# Recognition of peptide deformylase by a minibinder

The starting design was a 70-residue minibinder that met bacterial peptide deformylase with an N-terminal loop and two helices. Every binding outcome here was inferred from computed structures, and nothing was measured.

Target: MSLLNIRVYPDPILKEKIPESNIADEQLIKYFKIMPEIMYDNNGAGLAAPQIGIKERIITLDVGDGLLFMINPIIVEKSKEEETDEEGCLSVPGTYLDIIRSKSVTVEYYDEKLKKRSKKLKELAARAVQHEIDHLNGIIILDRVDRKTRLKAEMEYMDYIKKRY

Starting binder: QEFFFSDFRFTKKQPEVFLKIAFNAIKKGNTDLAERILSQLRKTDLSPEHAEALKEAVEEFEKLRRAQRQ

Predicted complex (target, then binder):
């Protein structure tokens, strides 16, 4: 059993565009111990710092290929090829939506040792990193679907959250 | 104090992803991560194939734990 510290829709922090993190701040690496544990304990394949109330551009993800920890991640290339697949979100619990993403992306970022890295991600990892970077820009999966789909999902979500929270 | 717990997932493929994470953690000797992931999988309603894979992961985890205690 884990204590909930995940911020859920409509928490205002989920709508904020997070400013660039100061990589000279060595204290940022403390999140390398904290964020993966929260992610795993909540059955997540990814987590963005605003989801736990931290206003830093930091994400973690693990889709089975090892943990990635990224400070100031930015997509510098993405494939023209796209794929629609189902996404859920720890901050919109119980909601699953079909989301269009690029099939591969190249991400530049600073790692847990504050070293600059570049990595090409594909398939589920590409989807996960695009999802988590959206959180840094105040974008959630409800923002990635058309209005009719969003309204239906919001109605179902509010009913779901009312019964559990 | 209300406890709430929900099986929140990035994708409905969470059992497959978490099984991959578990086997990778075991392979690398990361017993803390392996134990954490296996605990979550035990709480998950698994297909017969995933349940069998979980049994295998638990057996490999126990071998790892015994080896590390010696």
């Amino acid at each position: 059993m884990s204590l909930l510290n995940i911020r859920v829709y409509p928490d205002p922090i989920l709508k904020e565009k997070i400013p660039e993190s100061n990589i000279a701040d060595e204290q940022l690496i403390k999140y390398f111990k904290i964020m993966p544990e929260i992610m795993y304990d909540n059955n997540g394949a990814g987590l963005a710092a605003p989801q736990i109330g931290i206003k830093e551009r930091i994400i973690t993800l693990d889709v089975g290929d090892g943990l990635l920890f990224m400070i100031n991640p930015i997509i510098v290339e993405k494939s023209k090829e796209e794929e629609t697949d189902e996404e859920g979100c720890l901050s919109v619990p119980g909601t699953y939506l079909d989301i269009i993403r690029s099939k591969s992306v190249t991400v530049e970022y600073y790692d847990e040792k504050l070293k600059k890295r570049s990595k090409k991600l594909k398939e589920l990892a590409a989807r996960a990193v695009q999802h988590e970077i959206d959180h840094l820009n105040g974008i959630i999966i409800l923002d990635r679907v058309d209005r009719k789909t969003r309204l239906k999902a919001e109605m179902e979500y509010m009913d779901y959250i009312k019964k559990r929270y | 104090q209300e406890f709430f717990f929900s099986d929140f997932r990035f994708t409905k493929k969470q059992p497959e992803v978490f099984l991959k994470i578990a086997f990778n953690a075991i392979k690398k000797g990361n017993t803390d991560l392996a134990e954490r992931i296996l605990s979550q999988l035990r709480k998950t309603d698994l297909s017969p194939e995933h349940a069998e894979a979980l049994k295998e992961a638990v057996e490999e985890f126990e071998k790892l734990r015994r080896a590390q205690r010696q």

In the binder's loop, F10 lay among target A45, E87, L124, R127, A128 and H131, and its backbone hydrogen-bonded to target G88. The first helix ran past target N43, G44 and D62 to D65, while the second rested on target Y40, D41 and N43. Each mutant was made from the best design so far, the incumbent, and compared with it. All changes were to the binder, and target residues are identified as such.

## R9F and K20Y

R9 grazed target G88 and Y96, while K20 lay against target G64 and formed a salt bridge with target D65. The mutant ranked far worse, and no reliable pose emerged. Tyrosine could not supply the lysine's positive charge, a plausible cost, although R9F may also have contributed.

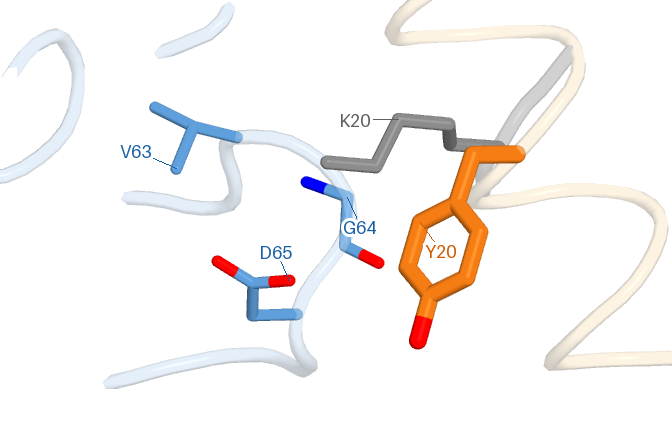
K20Y overlaid on the incumbent's pose near target V63, G64 and D65, with the old side chain gray, the new one orange and target residues blue. Throughout, dashed lines are the polar contacts of just the one model drawn; the discussion ignores those that don't recur across predictions.

## F8G

F8 rested on target L90. Removing its side chain was predicted to be neutral, and the change was not kept. Glycine made no lasting contact, the pose shifted, and F10 left target L124 and R127. Binder Q40 gained a hydrogen bond to the backbone of target Y40, which may have offset the losses.

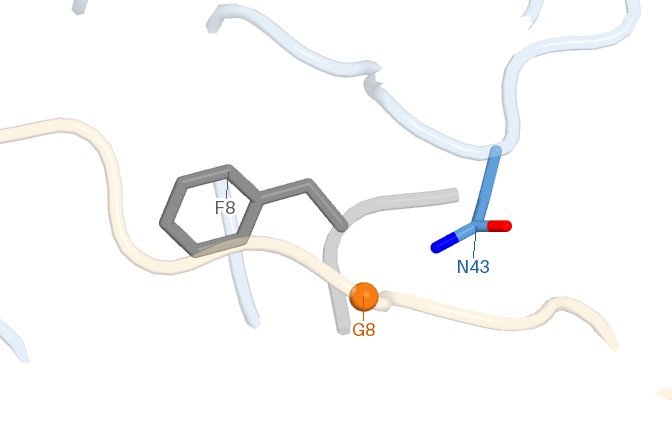
F8G near target N43, with the old binder overlaid on the new pose.

## F5G and R9P

F5 only brushed target N43, and R9 did the same at target G88 and Y96. This pair underperformed in silico. In a shifted pose, P9 met target N43, C89 and L90 and made a backbone hydrogen bond with target C89, while G5 stayed marginal. These added contacts did not explain the decline.

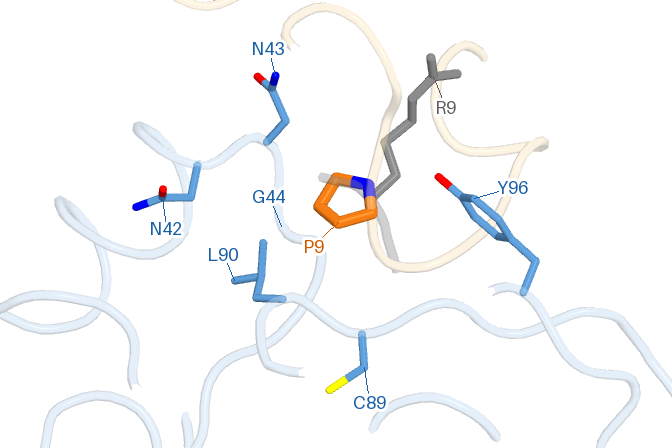
R9P with target N42, N43, G44, C89, L90 and Y96.

## R9L and T11R

Both R9 and T11 skimmed target G88 and Y96, and T11 also grazed target E86. The changes were predicted to be beneficial, and the mutant became the incumbent. The binder repositioned, with L9 against target A45 and R11 lying on target Y96 and forming a salt bridge with target E86. Binder K13 reached target L124, and N24 bonded to the backbone of target G64. A nonpolar residue beside alanine and a cation beside glutamate both made chemical sense, but their contributions were not separated.

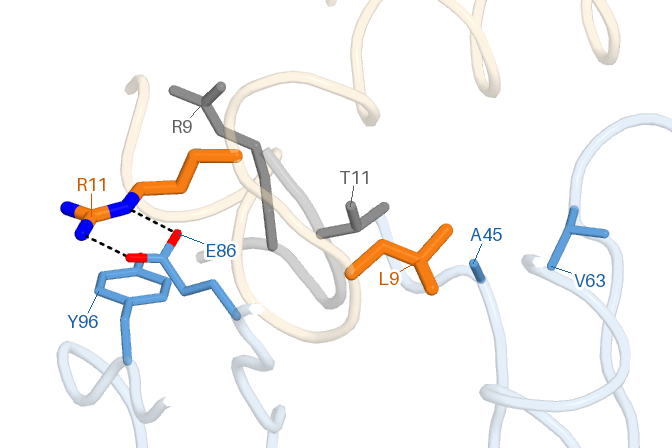
R9L and T11R near target A45, V63, E86 and Y96, with the old binder overlaid on the new pose.

## L9A and V17M

L9 contacted target A45, and V17 contacted target V63. A large predicted loss followed. The pose moved, A9 found no stable partner and F8 left target A45, although M17 reached both target A45 and V63. Alanine may have been too small to hold the loop in place, or the longer methionine may have displaced it.

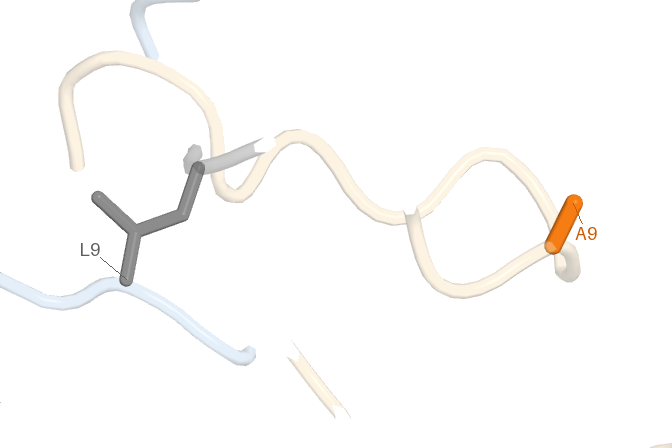
L9A, with the old binder overlaid on the new pose and no target residue close enough to show.

## F10M and N24H

F10 lay against target L124 and R127, and N24 hydrogen-bonded to the backbone of target G64. The mutant was expected to be a much weaker binder and had no dependable pose. It had given up both a flat aromatic surface and an amide suited to backbone hydrogen bonding, and either could have mattered.

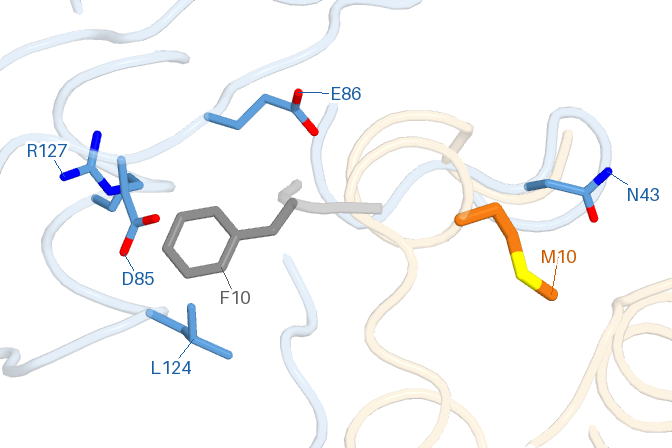
F10M overlaid on the incumbent's pose near target N43, D85, E86, L124 and R127.

## F8L and F10L

F8 touched target A45, while F10 spanned target L124 and R127. With two leucines, the design ranked worse. L8 kept target A45 and added target H131, but L10 retained only target L124. Leucine probably covered this site less fully than a ring did, though F10L was not tested alone.

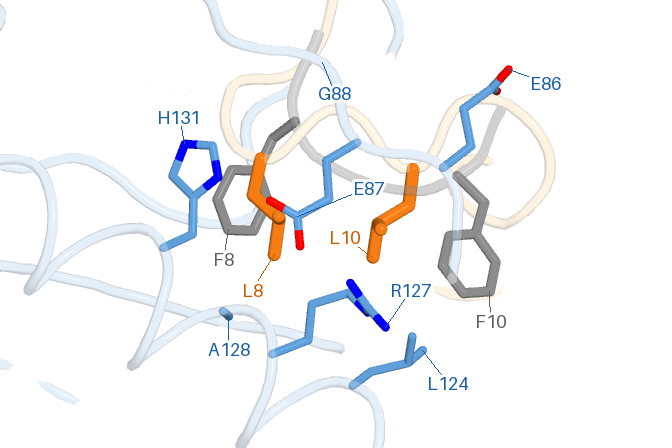
F8L and F10L with target E86, E87, G88, L124, R127, A128 and H131.

## D7H

D7 sat against target L90. Histidine was predicted to be neutral and was not adopted. It kept that contact, added target P93 and hydrogen-bonded through its backbone to target Y96, while binder R36 gained a salt bridge with target E37. The extra contacts brought no evident advantage.

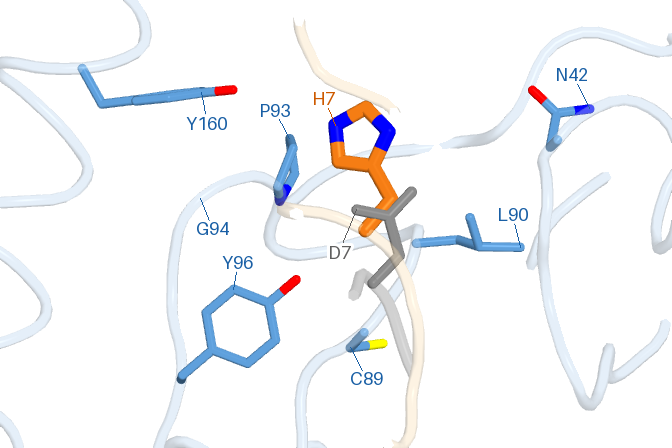
D7H with target N42, C89, L90, P93, G94, Y96 and Y160.

## F4L and F5W

F4 had glancing contacts with target N42, N43 and R164, and F5 with target N43. The ranking was essentially unchanged, so the incumbent stayed. L4 merely brushed target N43, and W5 target Y96. Both positions seemed too peripheral in this pose for side-chain size to matter.

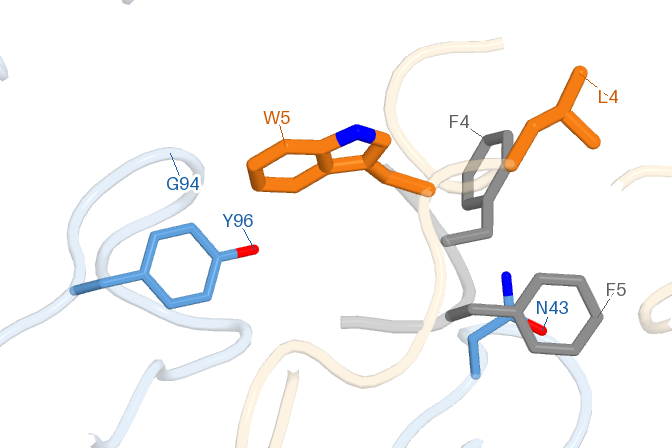
F4L and F5W near target N43, G94 and Y96, with the old binder overlaid on the new pose.

## F8G and V17I

F8 leaned on target A45, and V17 on target V63. The mutant outperformed the incumbent in silico and replaced it. I17 bridged target V63 and L124, while G8 lightly touched target G88, C89, L90 and Y96. Binder F5 and S6 settled onto target N43, with S6 hydrogen-bonding to its backbone.

Isoleucine plausibly filled more of the nonpolar patch, and glycine may have let the loop lie closer. F8G alone had been neutral, but in a different background, so neither change could take sole credit.

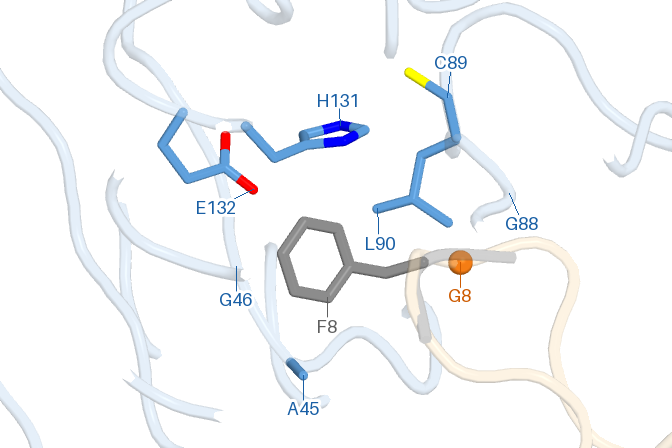
F8G with target A45, G46, G88, C89, L90, H131 and E132.

## L33R and I37L

L33 and I37 both lay on target Y40. Together, the changes were predicted to be deleterious. R33 still touched the tyrosine, but L37 lost steady contact, and binder S6 and Q14 no longer rested on target N43. Leucine's different branching may have fitted poorly, or a charge at 33 may have disturbed the nonpolar cover over the ring.

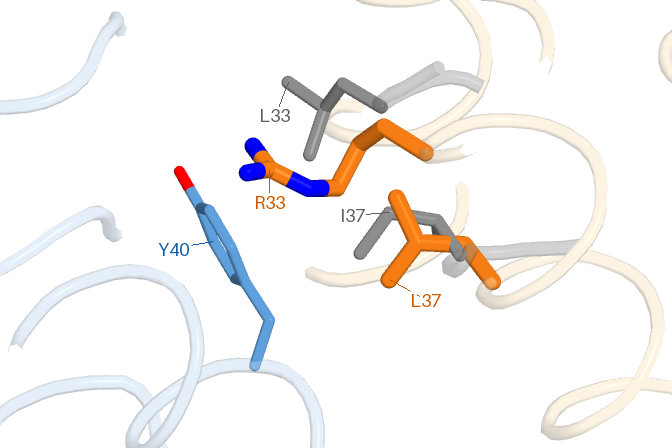
L33R and I37L beside target Y40.

## Q14M and I21L

Q14 contacted target N43 and G44, and I21 contacted target Y40 and D62. The predicted loss was large. M14 kept only target N43, whereas L21 retained its partners and added target G64. Binder F18 left target Y40, and S6 lost its bond to target N43. Removing a polar amide from this polar loop was a possible cause, as was reshaping the helix face at 21.

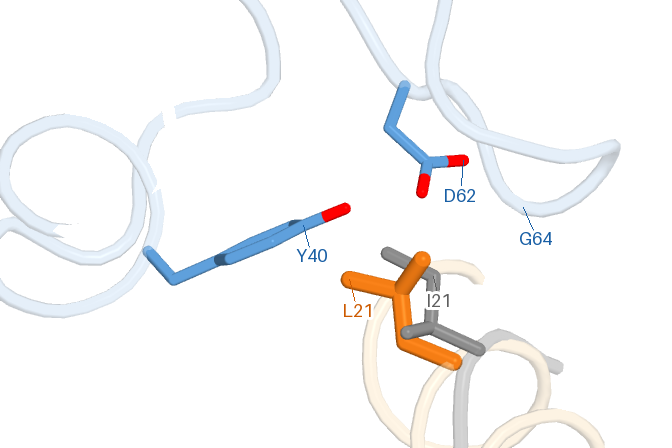
I21L with target Y40, D62 and G64.

## G8Y

G8 lay in light contact with target G88, C89, L90 and Y96. The tyrosine mutant ranked worse. Y8 pressed on target N43, binder S6 lost its hold there, and D7 lost a backbone hydrogen bond with target C89. In this background, a bulky ring appeared to pry the neighboring residues away.

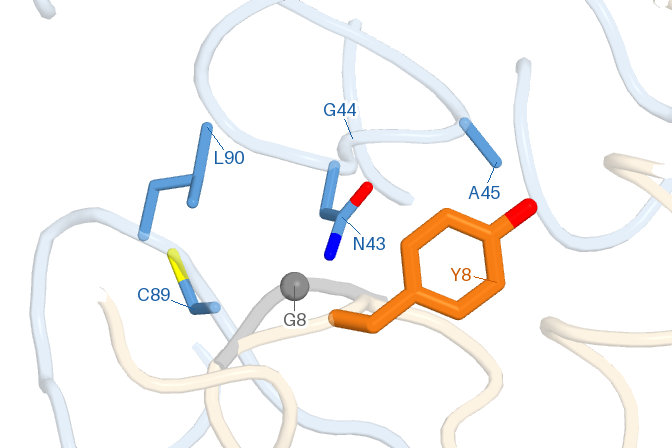
G8Y with target N43, G44, A45, C89 and L90.

## R11A and R36Y

R11 paired with target E86 and lay on target Y96, while R36 formed salt bridges with target E37 and D41. The mutant underperformed severely in silico, with no trustworthy pose. Losing positive charge at two separate acidic sites was the likely reason, though the share of each was unknown.

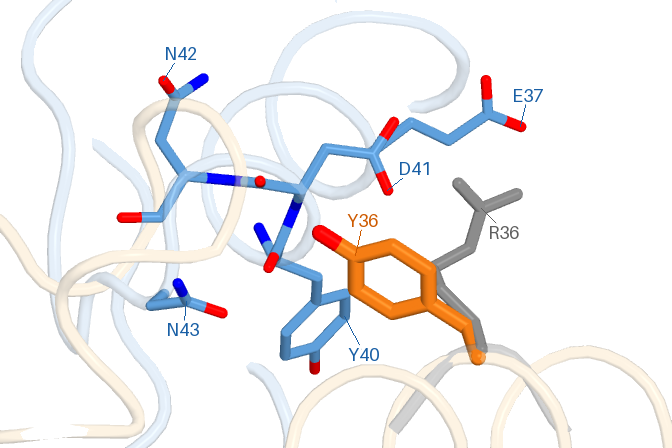
R36Y overlaid on the incumbent's pose near target E37, Y40, D41, N42 and N43.

## I17P

I17, in the first helix, touched target V63 and L124. Proline was predicted to be strongly deleterious, and the complex could not be modelled with confidence. Lacking a backbone NH, proline probably distorted the helix as well as shrinking the nonpolar contact.

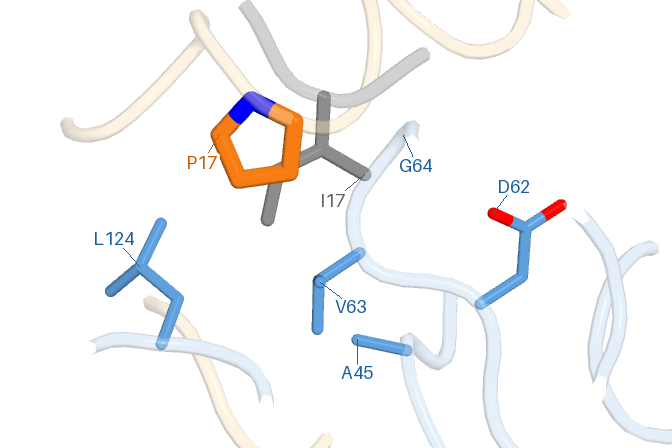
I17P with target A45, D62, V63, G64 and L124.

## F3E

F3, near the N-terminus, had no persistent contact with the target. The mutant was expected to be a stronger binder and became the incumbent. E3 made no lasting contact either, but binder Q14 gained a hydrogen bond to the backbone of target G44, and Q40 settled on target D41. The effect was presumably indirect, and the contacts did not reveal its cause.

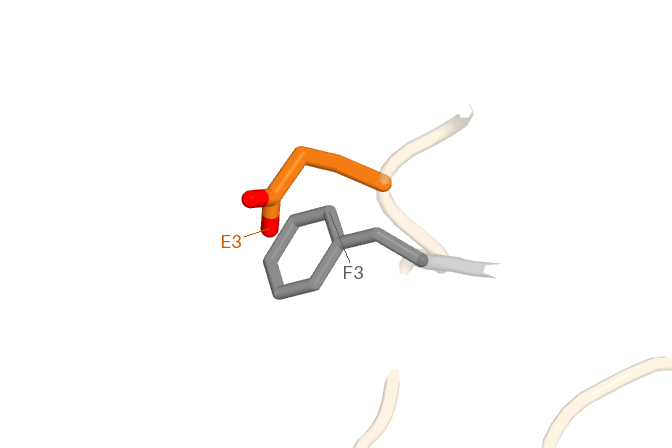
F3E, with no target residue close enough to show.

## I37K

I37 rested on target Y40. With lysine there, the design ranked far worse. K37 still lay on the tyrosine and hydrogen-bonded to its backbone, but binder F5 and S6 lost their hydrogen bonds to target N43. The new bond seemed a poor exchange for isoleucine's compact nonpolar shape and the loop's attachment.

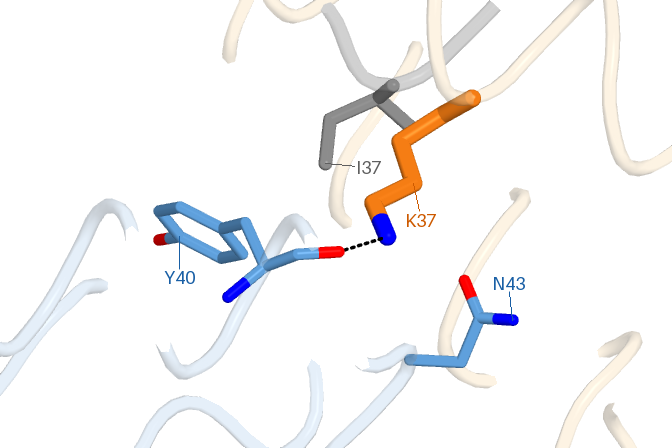
I37K with target Y40 and N43.

## D7H in the F3E background

D7 now touched target P93 and shared a backbone hydrogen bond with target C89. This time histidine gave a predicted loss. H7 kept target P93 and bonded to target Y160 and the backbone of target G94, but the bonds to target C89 and, through binder F5 and S6, to target N43 disappeared. The change may have been tolerated earlier because the loop then had a different seat.

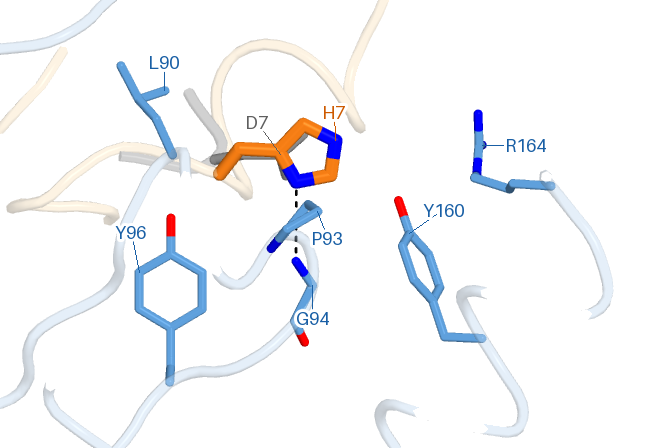
D7H with target L90, P93, G94, Y96, Y160 and R164.

## I37K and T44M

I37 lay on target Y40, and T44 had no regular target partner. The mutant underperformed in silico. K37 again bonded to the backbone of target Y40, and F5 and S6 again lost their bonds to target N43, which pointed to lysine as the liability. The decline was milder than with I37K alone, but M44 made no stable contact that could explain this.

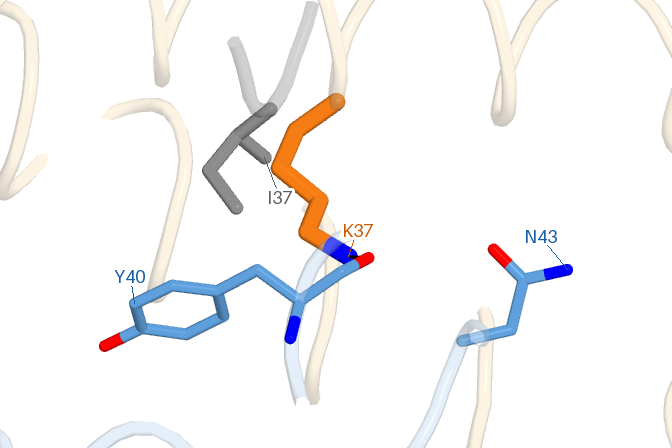
I37K beside target Y40 and N43.

## The final design

The best design was the incumbent established by F3E, which also carried F8G, R9L, T11R and V17I. It ranked far better than the start, and its interface was predicted with confidence.

Final binder: QEEFFSDGLFRKKQPEIFLKIAFNAIKKGNTDLAERILSQLRKTDLSPEHAEALKEAVEEFEKLRRAQRQ

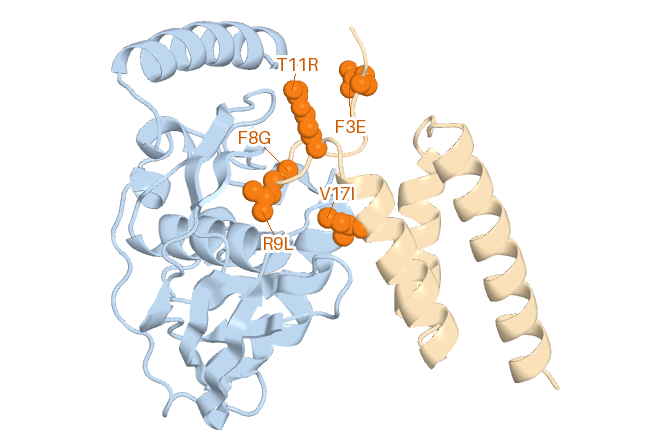
The final complex, with the target pale blue, the binder pale orange and side chains that differ from the start as orange spheres.

## What the predictions favored

The predictions favored a closely seated binder loop with nonpolar side chains at 9 and 10. L9 lay against target E87, A128 and H131, and F10 against target A45, L124, R127 and A128. Hydrogen bonds involving the backbone tied binder F5 and S6 to target N43, D7 to target C89, and L9 to target G88. Glycine at 8 suited this arrangement better than tyrosine.

On the helices, the preferred design placed isoleucine at 17 against target V63 and gathered F18, L33 and I37 around target Y40. Binder amides Q14, N24 and Q40 bonded to the backbone of target G44, G64 and D41, respectively. Positive charges matched the acidic sites: binder R11 with target E86, K20 with target D65, and R36 with target E37 and D41. Many of these residues were changed only in pairs or not at all, so their individual importance remained uncertain.

The predictions argued against proline at 17, lysine at 37, histidine at 7 in the final loop, and mutants that removed the salt bridges or the ring at 10. New contacts were repeatedly a poor trade when the loop lost its hold on target N43.